The target was an acylphosphatase from Robinsoniella, or possibly one domain of it: MKVRKRLIILGTGSEKRLKPRLFFMAGKMGLSGWIINMSTGVLEAEFQGDERRIQKYIDRITAEYNLNMDNIRCELVEMDEADDGSLRIG

The starting binder was a nanobody (VHH), numbered here sequentially along its chain: QVKLEESGGGSVQTGGSLRLTCAASGRTSIINVMGWFRQAPGKEREFVSGIRLKFGNAGYADSVKGRFTISRDNAKNTVDLQMNSLKPEDTAIYYCAASPRFHLYKGAERYDYWGQGTQVTVSS

Predicted starting complex, target first:
Amino acid sequence: MKVRKRLIILGTGSEKRLKPRLFFMAGKMGLSGWIINMSTGVLEAEFQGDERRIQKYIDRITAEYNLNMDNIRCELVEMDEADDGSLRIG
Amino acid sequence: QVKLEESGGGSVQTGGSLRLTCAASGRTSIINVMGWFRQAPGKEREFVSGIRLKFGNAGYADSVKGRFTISRDNAKNTVDLQMNSLKPEDTAIYYCAASPRFHLYKGAERYDYWGQGTQVTVSS
């Protein structure tokens, strides 16, 4: 089932390479969407794709980058009117 | 605050074209999406088109796909809506809208800043 999820990742201020790594992993897993800086030390992303694939992505980044439920917030959101299947990083 | 000002409205015959421009001023750096809604008499505002300013990708309501094109000029802080092959059903007040959210929503309630609107009238 195709869904869209928003991730807010907190406490990322000292991890300047985290955003590109999250981007590369999402691309390898065939997700579309975007990842951007929301504010200092906070990343915002939205990923669209198969629900199981998005869940595997979340599980993997959590384990690989020592993230946990205290610094990742994930929510289901409605489809984005401009999603064209691309994955963007900003 | 962000201020939005529409221009380019007017009257045209069926099959004609118009180009609307929305100029953003004030704290424009906080704006991530801009778009157009329209409201015909007795109807609610409906999404027409929107664009993500950073990446330039755009979305369109089904009723205008293939006829309308949205574009942005980040240097001028403007967004244009080129409206071709206009129909009487396109008659409405067109509103520019903007949001600091990065998600491009269909719902008007998700947009924080609004222009005052410009009338588009398409005659038979």
């Amino acid at each position: 089932m195709k869904v869209r999820k928003r991730l807010i990742i907190l406490g990322t201020g000292s991890e300047k390479r985290l955003k590109p790594r999250l981007f590369f992993m999402a691309g390898k897993m065939g997700l579309s969407g975007w990842i951007i800086n929301m504010s200092t030390g906070v990343l915002e992303a939205e990923f669209q794709g198969d629900e199981r694939r998005i869940q595997k992505y979340i599980d993997r980044i959590t384990a690989e980058y020592n993230l946990n439920m205290d610094n990742i917030r994930c929510e289901l959101v409605e489809m984005d009117e401009a999603d064209d299947g691309s994955l963007r990083i900003g | 605050q962000v201020k939005l000002e529409e221009s380019g409205g007017g009257s045209v015959q069926t099959g004609g074209s118009l180009r609307l421009t929305c100029a953003a001023s004030g704290r424009t750096s906080i704006i991530n999406v801009m778009g157009w809604f329209r409201q015909a008499p007795g109807k609610e505002r409906e999404f027409v088109s929107g664009i993500r300013l950073k990446f330039g990708n755009a979305g369109y309501a089904d009723s205008v796909k293939g006829r309308f094109t949205i574009s942005r000029d980040n240097a001028k802080n403007t967004v244009d809506l080129q409206m071709n092959s206009l129909k009487p059903e396109d008659t409405a007040i067109y509103y520019c809208a903007a949001s600091p959210r990065f998600h491009l929503y269909k719902g008007a309630e998700r947009y924080d800043y609004w222009g005052q609107g410009t009338q588009v009238t398409v005659s038979s």

All structures and binding outcomes below were predicted by computation, and none was measured.

The first variant combined N57L in the binder's CDR2 with F102Y in its CDR3, and the modelled interface deteriorated sharply. Asn57 had hydrogen-bonded to the backbone of target Ala82, while Phe102 had rested against target Trp34 and Ile36. Leucine cannot form that side-chain bond, and tyrosine brings a hydroxyl to a nonpolar patch. Either could have been costly, but no reliable pose emerged to tell them apart.

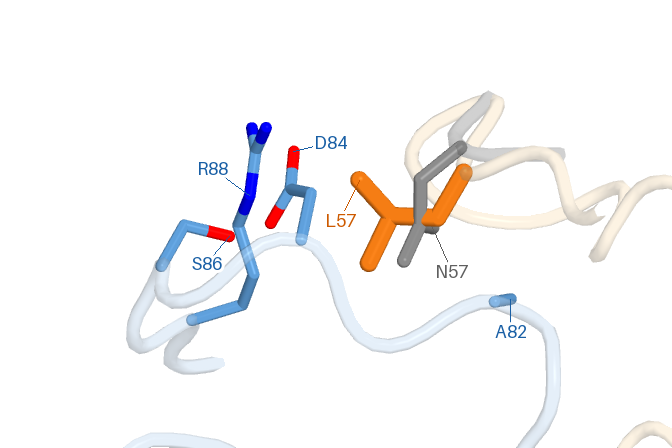
The N57L swap is shown near target Ala82, Asp84, Ser86 and Arg88, with the old side chain gray, the new one orange and the target's residues blue. The close-ups each come from a single predicted structure, whose polar contacts are dashed; the text follows the consensus of the predictions, so the two can differ.

With F55L, in CDR2, the modelled interface deteriorated. Phe55 had lain across target Arg88, Ile89 and Gly90. Leucine kept the backbone hydrogen bond to Arg88 but packed against that residue alone, and binder Lys54 lost contact with Gly90. The smaller side chain probably covered too little of this surface.

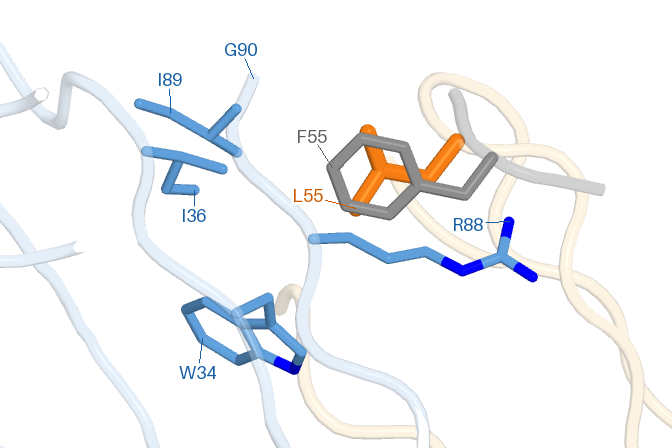
The F55L swap is shown with target Trp34, Ile36, Arg88, Ile89 and Gly90.

The CDR3 swap K106R improved the modelled interface and was carried into the working design. Arginine lay against target Glu81, as lysine had, and binder Phe55 gained contact with target Trp34. Arginine's guanidinium group is well suited to hydrogen bonding with a carboxylate, but the nearly unchanged contacts left the cause of the gain uncertain.

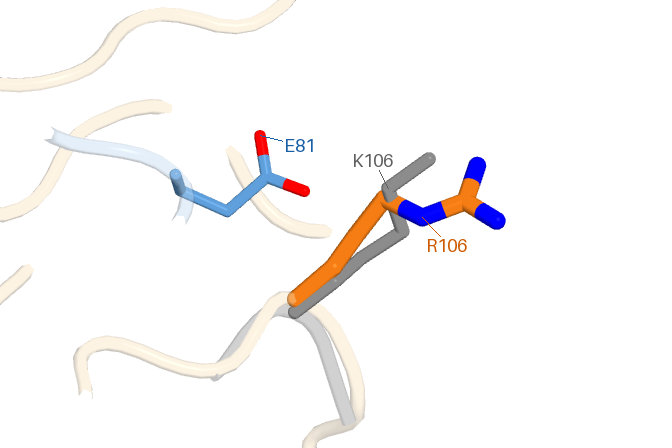
The K106R swap is shown beside target Glu81.

Pairing N57H with the CDR3 swap H103F made the modelled interface much worse, and the binder adopted a different pose. His103 had hydrogen-bonded to target Glu46 and to the backbone of Glu78 and Met79, which a phenyl ring cannot do. In the new pose, Phe103 lay against target Trp34, Ile36 and Arg88, while His57 touched target Met38, having given up the bond to Ala82. Losing these polar anchors plausibly dislodged the binder, though neither swap was tested alone.

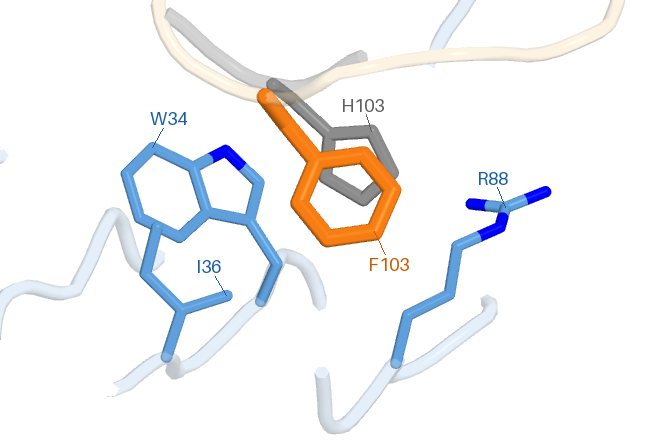
The H103F swap is shown near target Trp34, Ile36 and Arg88, with the old binder laid onto the new pose.

When F55W and F102L were made together, the modelled interface improved, and both joined the working design. Trp55 packed against target Trp34, Ile36 and Arg88, without phenylalanine's contacts to Ile89 and Gly90 or its backbone bond to Arg88. Leu102 retained the contacts with Trp34 and Ile36. Elsewhere, binder Lys54 drew away from target Gly90, and binder Tyr105 lost a hydrogen bond to target Arg6. A larger ring and a smaller partner may have fitted their shared nonpolar patch more snugly, but the credit belonged to the pair.

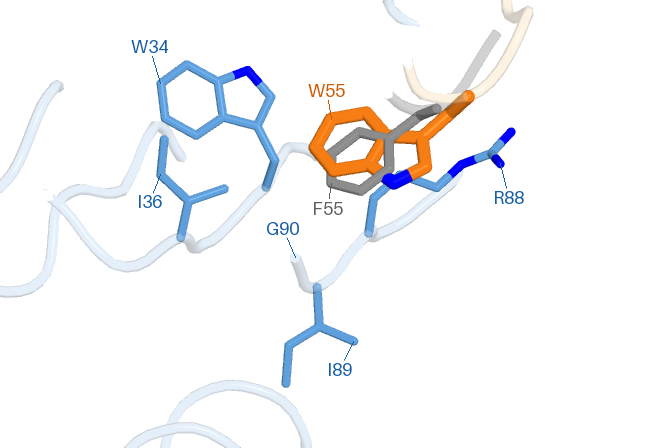
The F55W swap is shown with target Trp34, Ile36, Arg88, Ile89 and Gly90.

The CDR2 swaps K54R and A58H left the modelled interface essentially unchanged and were not kept. Lys54 had only grazed target Gly90, and arginine merely brushed Gly90 and Ile36. Position 58 stayed at the fringe of target Glu81 and Ala82. Both positions seemed too peripheral for these substitutions to matter.

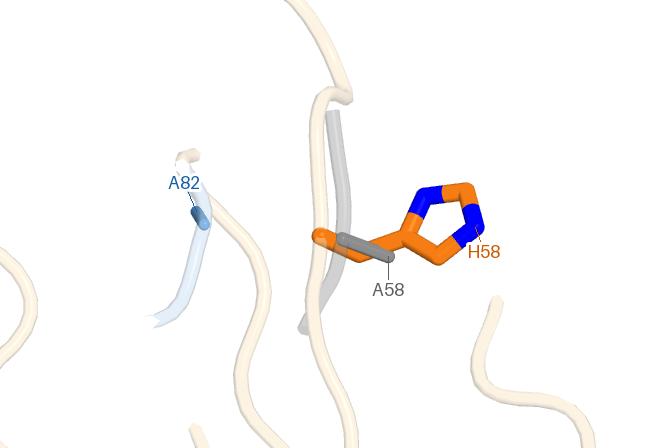
The A58H swap is shown beside target Ala82.

A severe deterioration of the modelled interface followed H103Y and L104W, adjacent swaps in CDR3. His103 had supplied its network of hydrogen bonds, while Leu104 had packed on target Glu81 and Ala82 and bonded through its backbone to Asp80 and Glu81. The variant had no dependable pose. Bulkier rings may have crowded a segment that needed to lie close to the target loop.

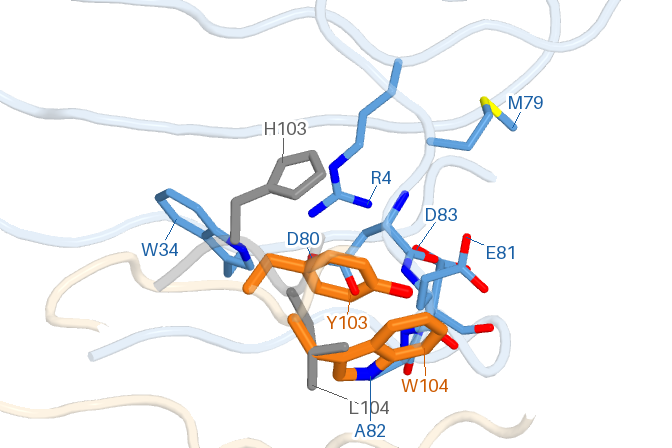
H103Y and L104W are shown near target Arg4, Trp34 and Met79 through Asp83, with the variant laid onto the earlier design's pose.

Y105R, in CDR3, also caused the modelled interface to deteriorate greatly. Tyr105 had packed on target Glu78. Arginine kept that contact and added a salt bridge and a hydrogen bond to the backbone of the same residue, but it placed a positive charge near target Arg4. Binder His103 meanwhile lost its packing on Glu78 and its bond to the Met79 backbone. Repulsion and the disturbance of His103 apparently outweighed the new salt bridge.

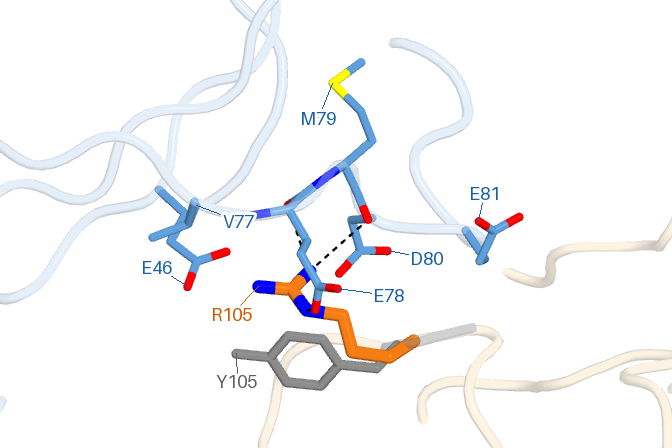
The Y105R swap is shown with target Glu46 and Val77 through Glu81.

In the variant carrying R52Y and N57W, both in CDR2, the modelled interface deteriorated badly, and the binder could not be placed with confidence. Arg52 had formed a salt bridge with target Asp80, despite sitting near the like charge of target Arg4. Tyrosine removed the positive charge, while tryptophan replaced the small amide that had bonded to the Ala82 backbone. Lost charge pairing, added bulk or both could have been responsible.

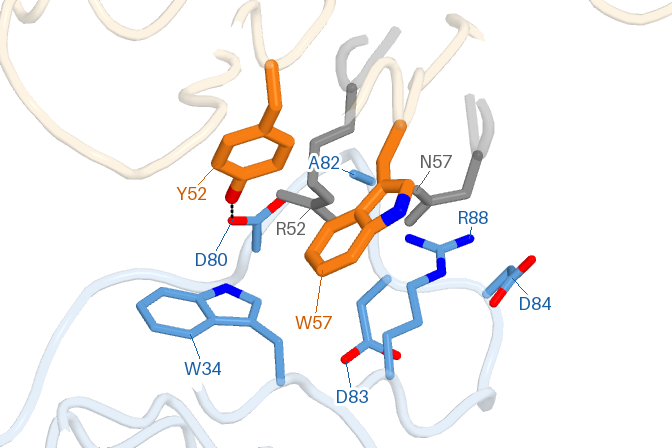
R52Y and N57W are shown with target Trp34, Asp80, Ala82, Asp83, Asp84 and Arg88.

Combining N57S with H103R brought a large deterioration in the modelled interface. Serine lost the bond to target Ala82 and made only glancing contact there and at Asp84. Arg103 formed a salt bridge with target Glu46 and kept the bond to the Glu78 backbone, but lost the one to Met79 and came close to target Arg4. Binder Phe47, in the framework, also parted from target Glu81. As at position 105, an arginine may have paid for reaching an acid by approaching Arg4, although the serine could have contributed.

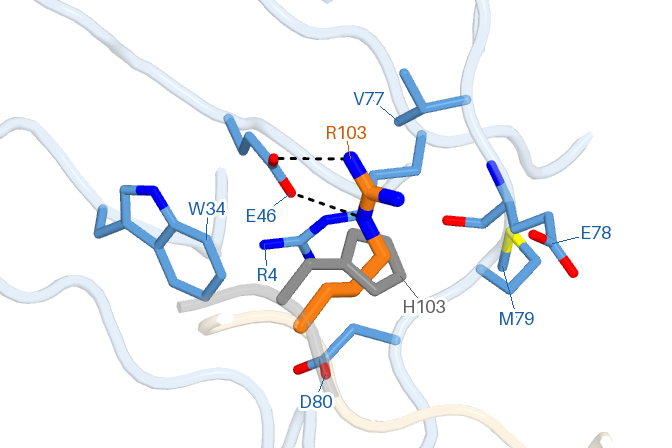
The H103R swap is shown with target Arg4, Trp34, Glu46 and Val77 through Asp80.

The modelled interface improved with N57E and the CDR3 swap Y111W, and the working design took on both. Glu57 exchanged asparagine's hydrogen bond to the Ala82 backbone for packing against target Ala82, Asp84 and Arg88, so that bond was evidently dispensable. A negative charge could suit the neighborhood of Arg88, though no salt bridge appeared. Neither tyrosine nor tryptophan at 111 made persistent contact with the target, but an indirect effect on the loop remained possible.

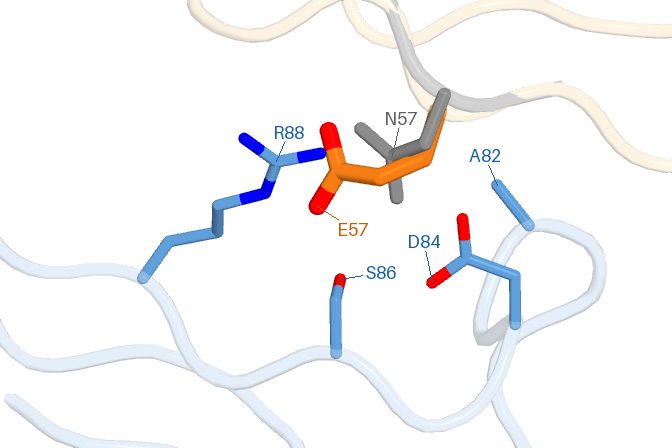
The N57E swap is shown with target Ala82, Asp84, Ser86 and Arg88.

R106N made no appreciable difference to the modelled interface, and arginine stayed. In the working design, Arg106 had both packed against target Glu81 and formed a salt bridge with it. Asparagine preserved the packing and offered a hydrogen bond instead, suggesting that a neutral polar partner was sufficient.

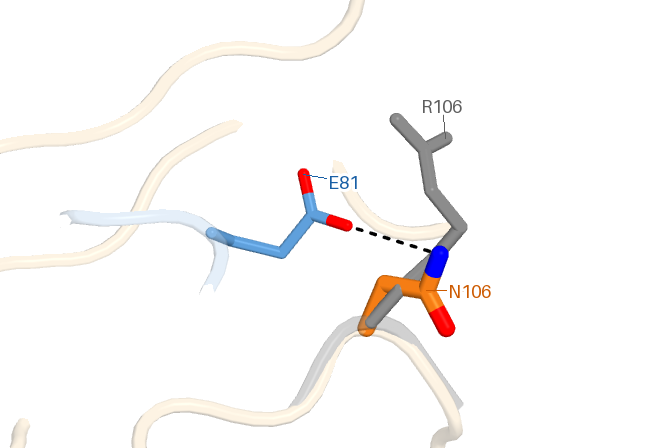
The R106N swap is shown beside target Glu81.

On reverting position 55 with W55F, the modelled interface deteriorated drastically. Trp55 had spanned target Trp34, Ile36 and Arg88, whereas the phenylalanine variant found no reliable pose. Phenylalanine had served in the starting design, so its adequacy depended on the rest of the binder. With the smaller leucine now at 102, the larger ring may have become necessary to cover the patch.

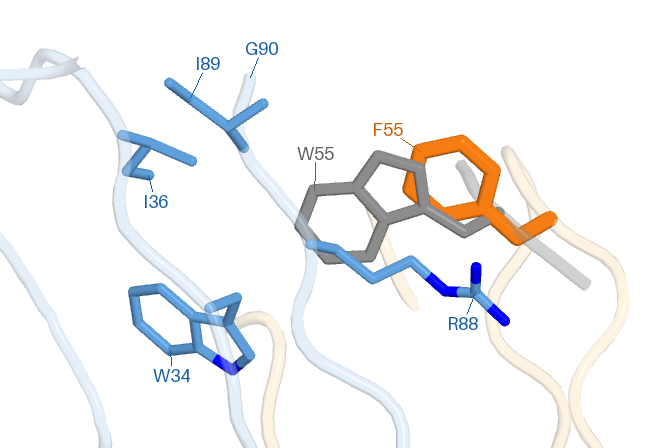
The W55F swap is shown with target Trp34, Ile36, Arg88, Ile89 and Gly90.

Together, L102V and R106L worsened the modelled interface greatly, again leaving the pose unresolved. Leu102 had packed on target Trp34 and Ile36, which the shorter valine might have struggled to reach. Leucine at 106 could offer target Glu81 neither a salt bridge nor a side-chain hydrogen bond. Their separate costs remained unknown.

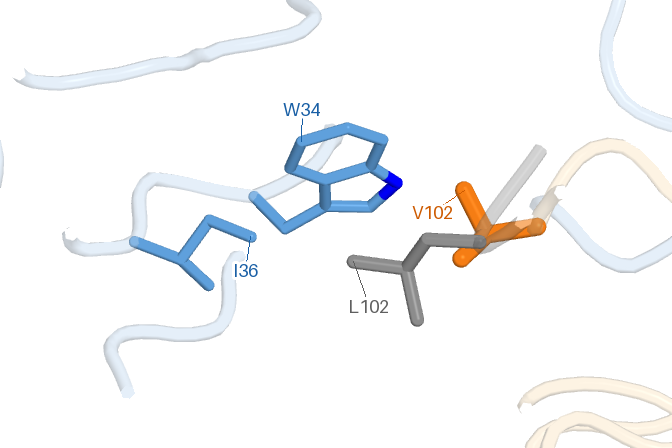
The L102V swap is shown near target Trp34 and Ile36, with the variant laid onto the earlier design's pose.

With R106S, the modelled interface held about steady, and the working design was retained. Like asparagine, serine touched target Glu81 and replaced the salt bridge with a hydrogen bond. In this setting, a polar link to Glu81 seemed to matter more than length or charge.

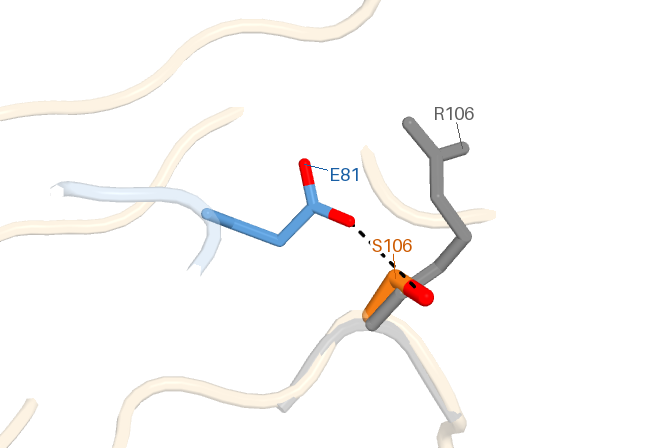
The R106S swap is shown beside target Glu81.

The swap Y105W led the modelled interface to deteriorate. Tryptophan packed on target Glu78 as tyrosine had, but the salt bridge between Glu78 and binder Arg110, also in CDR3, disappeared. The larger ring may have obstructed that neighboring pair.

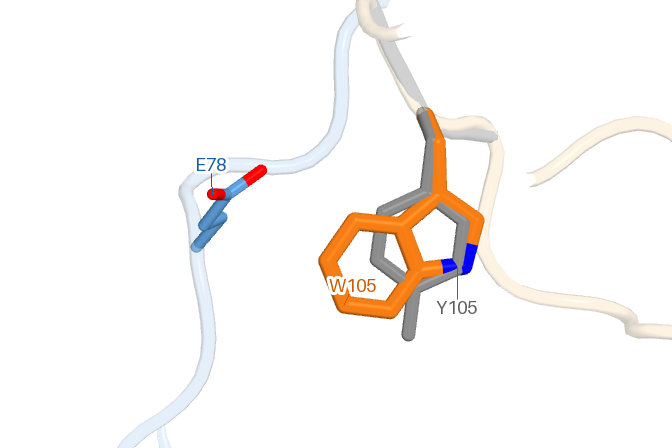
The Y105W swap is shown beside target Glu78.

The best design overall carried F55W, N57E, F102L, K106R and Y111W. Its modelled interface was confidently predicted and much improved over the start.

Its sequence was: QVKLEESGGGSVQTGGSLRLTCAASGRTSIINVMGWFRQAPGKEREFVSGIRLKWGEAGYADSVKGRFTISRDNAKNTVDLQMNSLKPEDTAIYYCAASPRLHLYRGAERWDYWGQGTQVTVSS

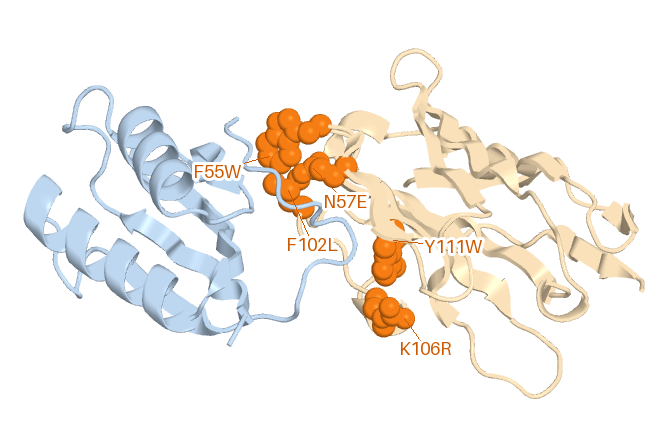
The final complex is shown with the target pale blue, the binder pale orange and the side chains that differ from the start as orange spheres.

The predictions favored a binder that covered the target's nonpolar strand residues Trp34 and Ile36 while gripping its acidic loop from Glu78 to Glu81. For the nonpolar patch, they preferred a large aromatic at binder position 55, with tryptophan working well alongside Leu102. Along the loop, the best design kept His103 hydrogen-bonded to target Glu46 and the loop backbone, Leu104 backbone-bonded to Asp80 and Glu81, and Tyr105 against Glu78. Binder Arg52 and Arg110 paired with target Asp80 and Glu78, respectively. Position 106 accepted arginine, asparagine or serine as a polar partner for Glu81. Glutamate at 57 was favored in company with Trp111, while positions 54 and 58 appeared tolerant.

The predictions argued against shrinking residue 55, enlarging Tyr105 or bringing new positive charge near target Arg4. They also cautioned against replacing binder Arg52, His103 or Leu104, shortening Leu102 or making position 106 nonpolar, although that evidence came only from paired swaps.